Side-chain replacements in a minibinder against a Paraburkholderia OB-fold protein

The starting design is a 69-residue minibinder that lays its strands and connecting loops against a putative OB-fold protein from Paraburkholderia. The structures and effects on binding described here are a prediction model's presumably sensible guesses, and none has been measured.

Target sequence: MSHVIPDSIERPVWAIPGSIVYASDGSPRVMAGVCRHCGQSVFPPPKVCPACWEETIDKIEVPSTGTVYTYSVVHSGRAGWKTPYVLAFVDFKERNVRVAGIVQCPEGWRPELDSIVRVGTGIVCNDANGEPVYAHCFLPE

Starting design: QEEIIRFTYEDDDNEIVQEFVRADAIESVFLNEDGTITLEFAQGVEITIRSVNLEELIRQLLEKGLEIR

Structure prediction before any mutation:
């Protein structure tokens, strides 16, 4: 594993393992939030709605596939992160939420704008103790 | 097309690559002292780019209404 996050640096949202649940069929799903007051969808799910300033966030699963809204190959990233890596914002239109995540690119493949990707899990980095961090990722459909 | 920023850079293998980023996904733009551009997105995401044509990238960013800091 080529990425290391020092203990003194807040982890990016796409490297925090608490954003994953597993559906009954064993498939991984990202957890987002929706405010029952204003209807705003948010990732990651906060305790307090950023628009309403109340504890009105319900946690929701997103579907197993989403649509790439934008991506980039990161060549000069966060301290401790080995470059390059591919990072995408993926839309889950059924839940009206956009989720950032690492894209796992098999040989010869890369995402395209508006293409479909599926949710997976994997080791996205190591923590400061050298232990693997498992988080959501995006994969070819 | 008006909503997409096209940028061209040289990858780690010295090959010229084009990438496309939707302009409305960008929240902030910084021009670094070394000539790279840092783009900030939602959810704490930031990406730093060394464009083969910095002036053209800056022009695209300004045309999309982005302020460069």
């Amino acid at each position: 594993m080529s990425h290391v996050i020092p203990d003194s640096i807040e982890r990016p949202v796409w490297a925090i393992p608490g954003s994953i649940v597993y559906a009954s069929d064993g498939s991984p799903r990202v957890m987002a939030g929706v405010c029952r007051h204003c209807g705003q969808s948010v990732f990651p799910p906060p305790k307090v709605c950023p628009a309403c300033w109340e504890e009105t966030i319900d946690k929701i699963e997103v579907p197993s596939t989403g649509t790439v809204y934008t991506y980039s190959v990161v060549h000069s990233g966060r301290a401790g992160w080995k470059t390059p890596y591919v990072l995408a914002f993926v839309d889950f239109k059924e839940r009206n939420v956009r989720v950032a995540g690492i894209v796992q690119c098999p040989e010869g493949w890369r995402p395209e704008l508006d293409s479909i990707v599926r949710v997976g899990t994997g080791i996205v980095c190591n923590d400061a103790n050298g232990e693997p961090v498992y988080a959501h990722c995006f994969l070819p459909e | 097309q008006e909503e997409i920023i096209r940028f061209t850079y040289e990858d780690d293998d010295n090959e010229i690559v084009q990438e496309f980023v939707r302009a409305d996904a960008i929240e902030s733009v910084f021009l670094n002292e070394d000539g790279t551009i840092t783009l900030e997105f939602a959810q704490g995401v930031e990406i730093t780019i060394r464009s083969v044509n910095l002036e053209e990238l800056i022009r695209q960013l300004l045309e999309k209404g982005l302020e460069i800091r």

The binder's second strand follows the target strand running from Y69 to V74. Binder E19 hydrogen-bonds to target S72 and the backbone of V73, while binder R22 bonds to target Y69 and T70 and forms a salt bridge with D114. Binder D24 and A25 lie against target Y69, and binder Y9 bonds to target H75. Binder F41, V45 and I47 cover a largely hydrophobic surface that includes target W14, V74, L87 and F89, and binder Q43 reaches the target backbone at R98 and A100. Each variant is made from the best design so far and compared with it, and all replacements are in the binder.

V45E increases predicted affinity. The valine, on the fifth strand, rests against target W14, L87 and F89. Glutamate keeps those contacts and adds a hydrogen bond to W14 and a salt bridge with target R78, and the backbone of binder G44 also gains a bond to R78. The site seems to suit a side chain with a nonpolar stem and a polar tip. V45E is carried forward.

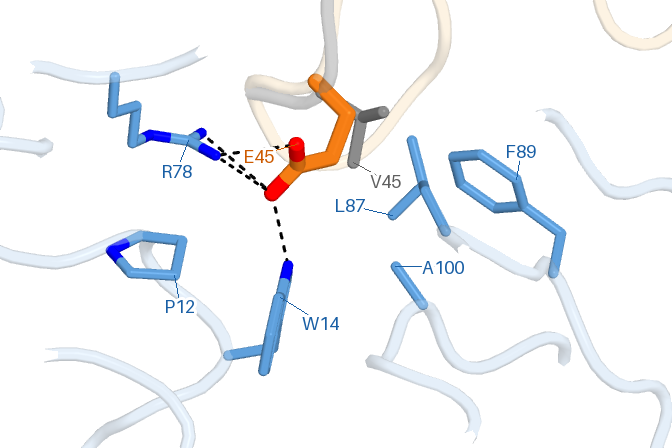
V45E among target W14, R78, L87 and F89, with the old side chain in gray, the new one in orange and target residues in blue. Only one of the repeated predictions is pictured each time, with dashes for its possible hydrogen bonds; the text counts only contacts that most of the models share.

F7Q+E45L is a far poorer predicted binder. F7, on the first strand, only grazes target S72, whereas E45 has polar bonds to target W14 and R78 that leucine cannot make. The model finds no reliable placement for the variant, and this pair alone does not show which replacement is responsible.

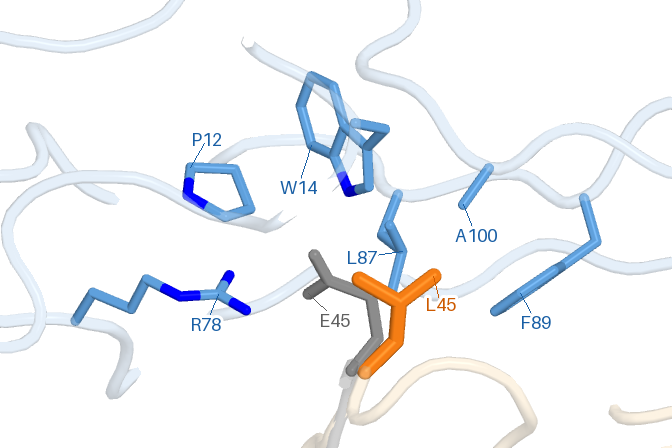
E45L laid onto the earlier design's pose, near target W14, R78, L87 and F89.

Y9R+A25E is predicted to weaken binding greatly. Y9 on the first strand lies against target H75 and hydrogen-bonds to it, and the small loop residue A25 sits against target Y69. With both charged, the binding arrangement becomes uncertain. Losing the aromatic ring, crowding Y69, or both could be the cause.

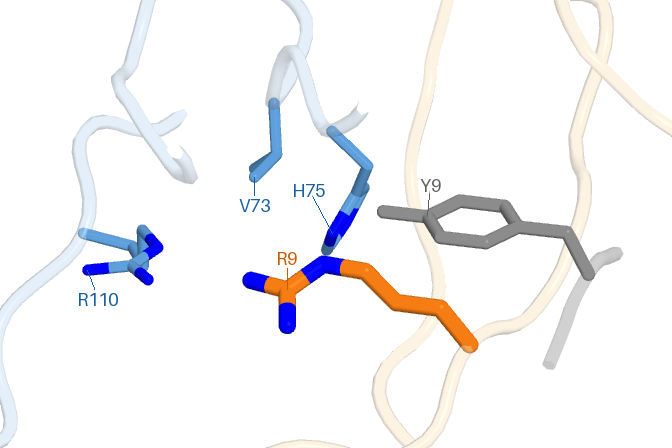
Y9R overlaid on the earlier design's pose, with target V73, H75 and R110.

E45D brings a large predicted loss. Aspartate keeps the negative charge but is one carbon shorter, and the model can no longer place the binder with confidence. Charge alone is apparently not enough: glutamate's length probably lets it lie along target L87 and F89 while reaching its polar partners.

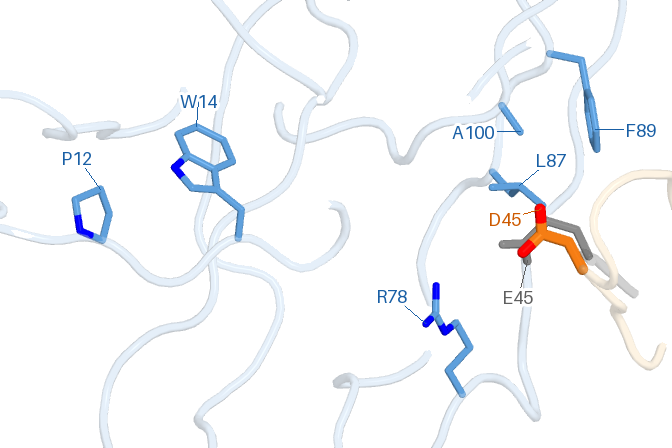
E45D with target W14, R78, L87 and F89.

With E45L alone, predicted affinity decreases sharply. No dependable complex emerges, so this replacement is enough to account for the loss with F7Q+E45L, though the effect of F7Q remains unknown. Leucine gives up the polar bonds to target W14 and R78. The starting valine lacks them too and still has a defined placement, so leucine's shape may also fit badly.

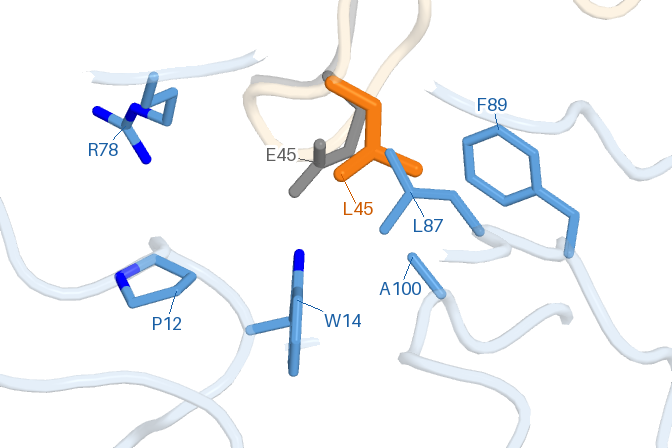
E45L beside target P12, W14, R78, L87 and F89.

D12N+F41D is much less likely to bind, by the model. Loop residue D12 only skims target H75 and P84, while F41 on the fourth strand presses against target F89. The variant's own contacts are unresolved. Putting a charge against that aromatic surface is the likelier problem, but the two replacements are not tested separately.

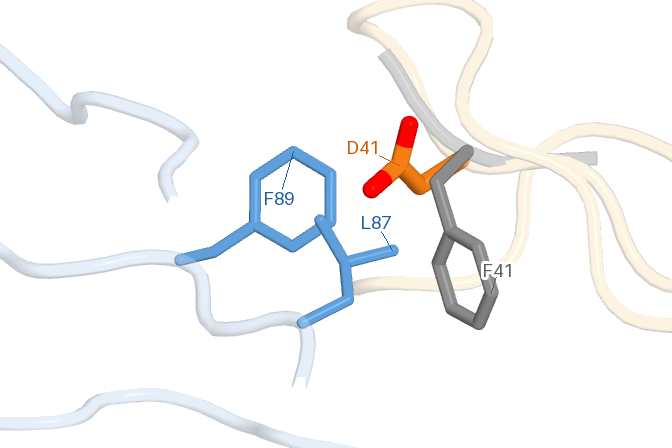
F41D laid onto the earlier design's pose, beside target L87 and F89.

E19Q greatly decreases predicted affinity. E19 hydrogen-bonds to target S72 and the backbone of V73, and with glutamine the model cannot settle on a complex. The two side chains are nearly the same size, which suggests that this spot needs a charged carboxylate, with both oxygens able to accept hydrogen bonds.

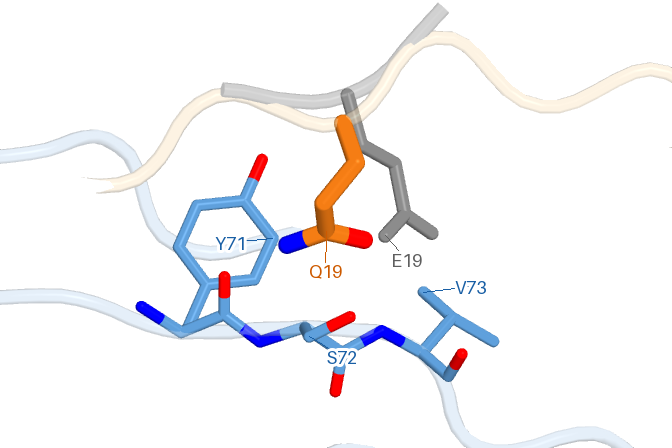
E19Q superimposed on the earlier design's pose, with target Y71, S72 and V73.

A42R makes a much poorer predicted binder. The alanine, on the fourth strand, has only marginal contact with target F89, and the arginine variant has no trustworthy placement. A long, charged side chain may be hard to accommodate beside that ring, even where the original contributes little.

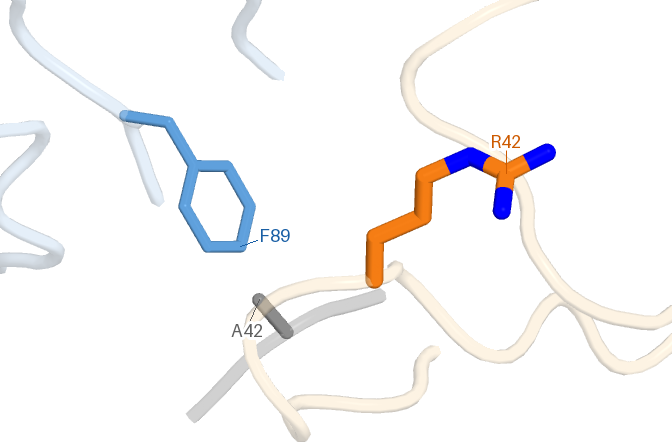
A42R next to target F89.

A large predicted loss follows from V21R+F41M. V21 on the second strand lightly brushes target T70, Y71 and S72, and F41 meets target F89. Arginine might crowd the target strand, and flexible methionine might be a poor substitute for a flat ring. With the complex uncertain and both changed together, neither can be singled out.

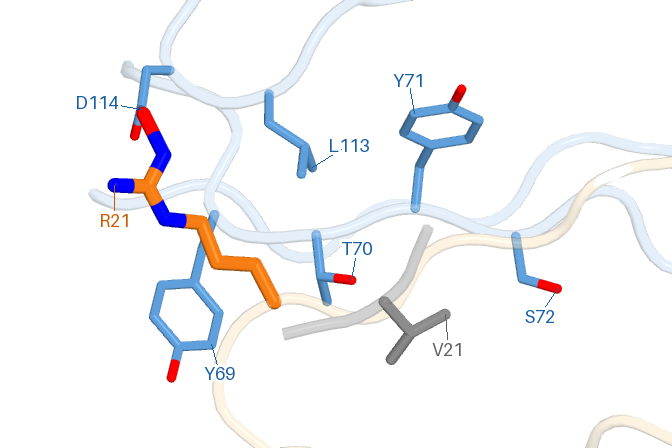
V21R alongside target Y69, T70, Y71 and S72.

A42P is predicted to strengthen binding. Proline makes full contact with target F89, which alanine hardly reaches, and binder T48 gains a backbone-to-backbone hydrogen bond with target S76. The compact ring plausibly adds nonpolar surface while stiffening the backbone ahead of the loop that carries binder Q43. The best design so far is now V45E+A42P.

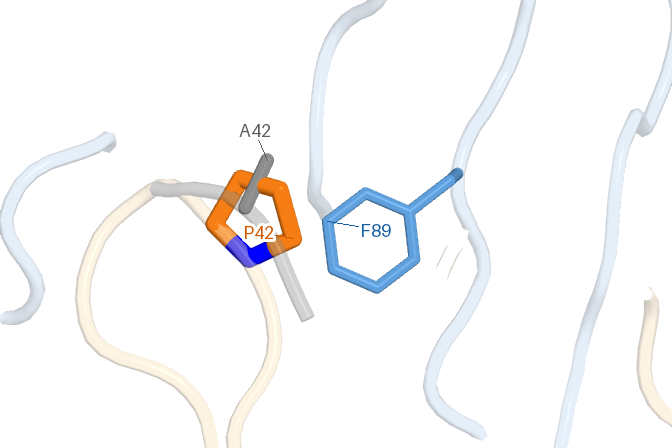
A42P next to target F89.

P42M leaves the design far less likely to bind, by the model. Proline's fit against target F89 gives way to an unresolved complex. Methionine is nonpolar, so hydrophobicity alone does not seem sufficient. Taken with A42R, this points to a position that prefers compact side chains over long, flexible ones.

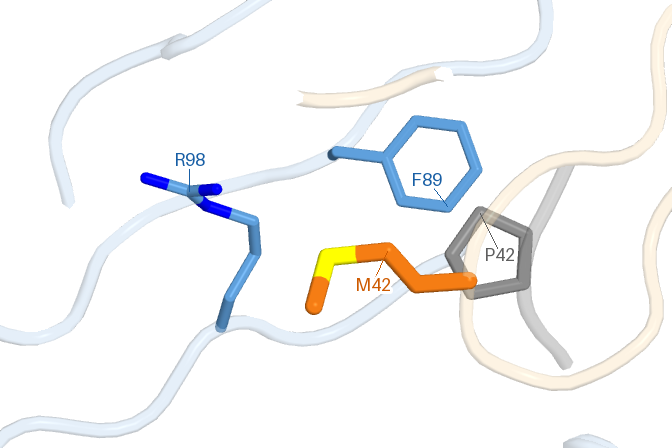
P42M with target F89 and R98.

E45A causes a steep drop in predicted affinity. In the best design so far, E45 hydrogen-bonds to target W14 and lies against W14, R78 and L87, although the salt bridge is no longer evident. Alanine cannot make the hydrogen bond and probably leaves much of the space empty, and the model loses track of where the binder sits.

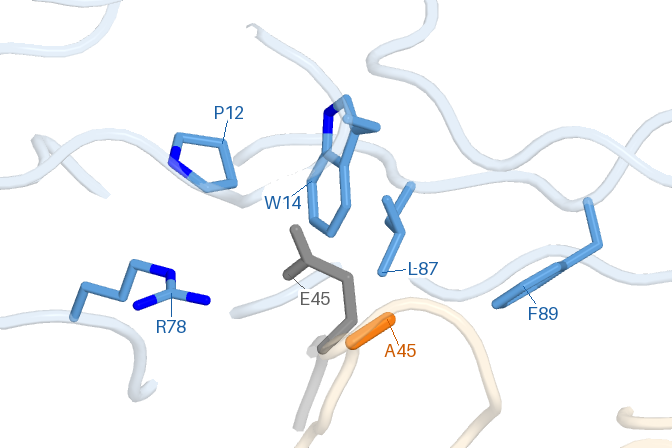
E45A among target W14, R78, L87 and F89.

R22K is a poorer predicted binder. Lysine preserves the hydrogen bonds to target Y69 and T70 but loses the salt bridge with D114 and the contact with L113. Binder A25 also loses contact with target Y69 and T70. New bonds from binder Y9 to target H75 and from binder Q43 to the backbone of target F43 do not compensate. Arginine's longer reach and broad tip appear to matter beyond its charge.

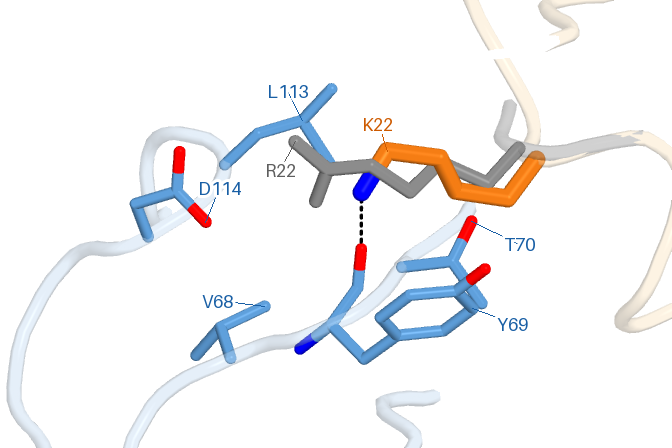
R22K with target Y69, T70, L113 and D114.

F20P+E45F decreases predicted affinity, though the binder keeps a defined placement. P20 on the second strand settles against target L113, which F20 only grazes. F45 spreads over target W14, L87, F89, A100 and G101 but cannot keep the hydrogen bond to W14. Elsewhere, binder Y9 gains its bond to target H75, while binder E19 and A25 lose packing against target S72 and T70, respectively. The cost could come from the missing polar tip or from proline disturbing the strand.

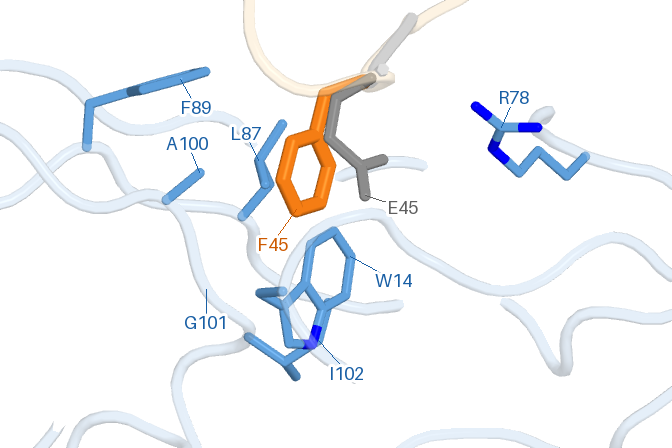
E45F surrounded by target W14, L87, F89, A100 and G101.

F20V+P42D is predicted to weaken binding severely. F20 has only glancing contact with target T70, Y71 and L113, whereas P42 rests on target F89. The model offers no reliable complex. Trading the rigid proline for a charge beside an aromatic ring is a plausible cause, but F20V may contribute.

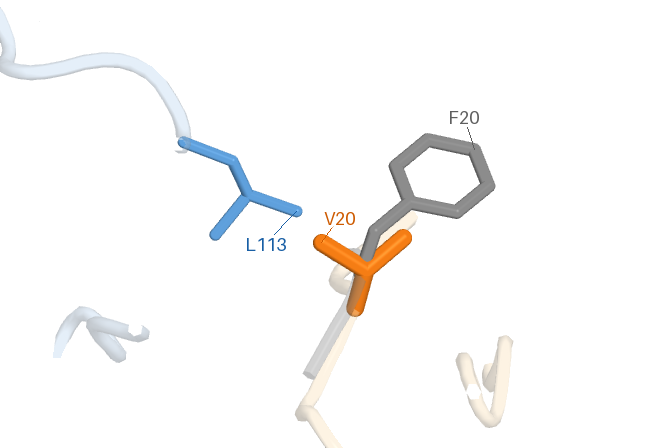
F20V laid onto the earlier design's pose, near target L113.

R22Q+E46N gives a large predicted loss. Glutamine cannot reproduce the salt bridge from R22 to target D114, while E46 on the fifth strand is only loosely in touch with target G77 and R78. The variant's placement is uncertain. R22K makes position 22 the natural suspect, without ruling out E46N.

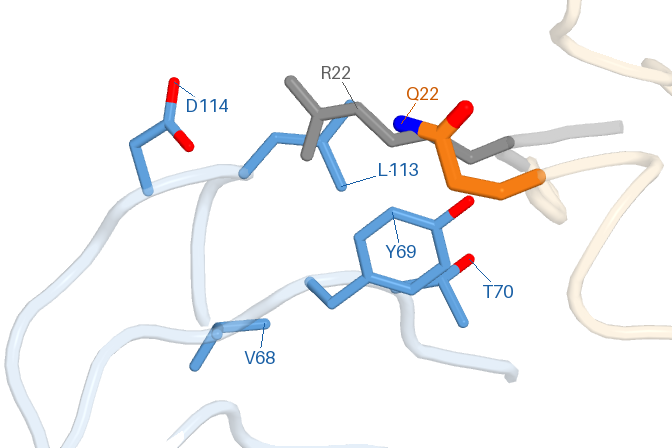
R22Q with target Y69, T70, L113 and D114.

By the model, E46D+I47W is much less likely to bind. I47 on the fifth strand fits against target V74, and tryptophan may be too bulky there. E46D shortens a side chain at the fringe of the interface. No convincing complex is available to show which change matters more.

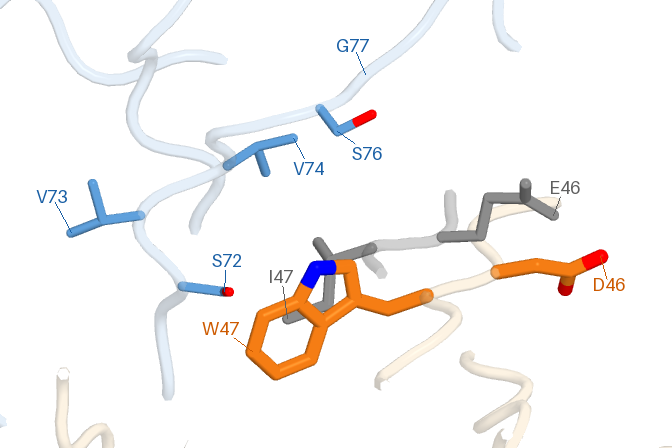
E46D+I47W along target S72, V73, V74, S76 and G77.

G44D+E46R yields a predicted gain. Loop residue D44 keeps glycine's backbone bond to target R78 and adds contact with target V13, despite lying near the like charge of target E10. R46 only brushes target G77, and binder Y9 regains its hydrogen bond to target H75. The added contacts may explain the gain, but neither replacement can be credited alone. Both are carried forward.

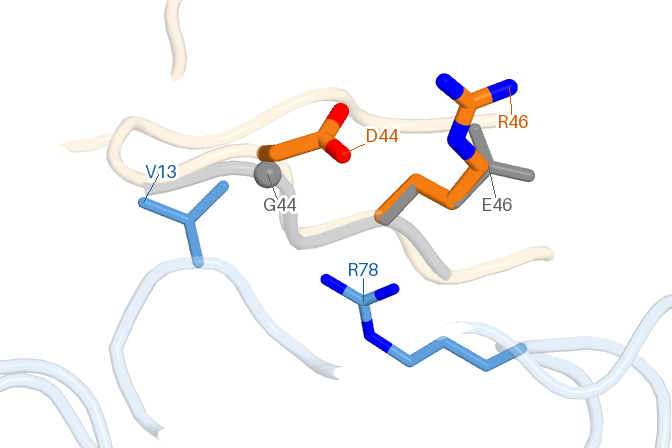
G44D+E46R with target V13 and R78.

E56D+L62R is a better predicted binder. Both positions are on the binder's helix, and neither has a persistent contact with the target before or after, so the contacts do not explain the result. Both replacements are kept.

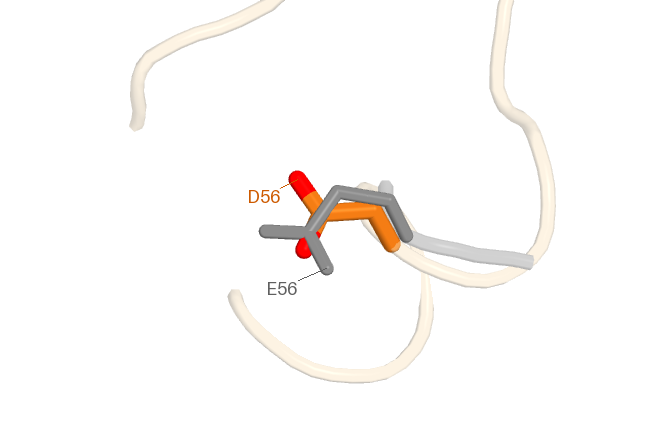
E56D, with no target residue close enough to be drawn.

The best design overall is A42P+G44D+V45E+E46R+E56D+L62R. It is a far better predicted binder than the starting design, and its interface is modelled with confidence.

Final design: QEEIIRFTYEDDDNEIVQEFVRADAIESVFLNEDGTITLEFPQDERITIRSVNLEDLIRQLREKGLEIR

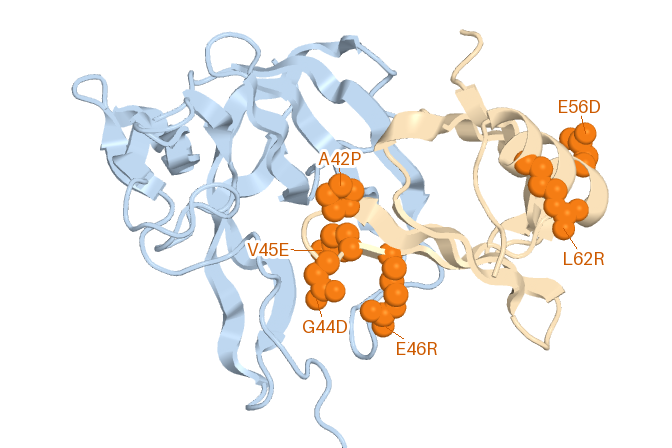
The final complex, with the target in pale blue, the binder in pale orange and side chains that differ from the start as orange spheres.

The predictions favor a binder that makes precise polar contacts along the target's Y69 to V74 strand. Binder position 19 calls for glutamate to bond with target S72 and V73, and position 22 for arginine to reach target D114. Even their close relatives, glutamine and lysine, lower predicted affinity. Binder D24 and Q43 hold the same contacts in the starting and final designs but are never varied, and Y9 and A25 are changed only together.

On the surface formed by target W14, L87 and F89, the predictions favor a compact proline at binder position 42 and glutamate at 45. That glutamate retains its nonpolar contacts and its hydrogen bond to W14 in the final design, so these look more central than its early salt bridge. Keeping binder F41 aromatic and I47 moderate in size also seems prudent, and D44+R46 and D56+R62 are favored, though all of this rests on paired replacements.

The changes to avoid, by the model, are long side chains at binder position 42, shorter or purely nonpolar substitutes for E45, loss of the charge at 19, loss of arginine at 22, and probably aspartate at 41 or 42 beside target F89.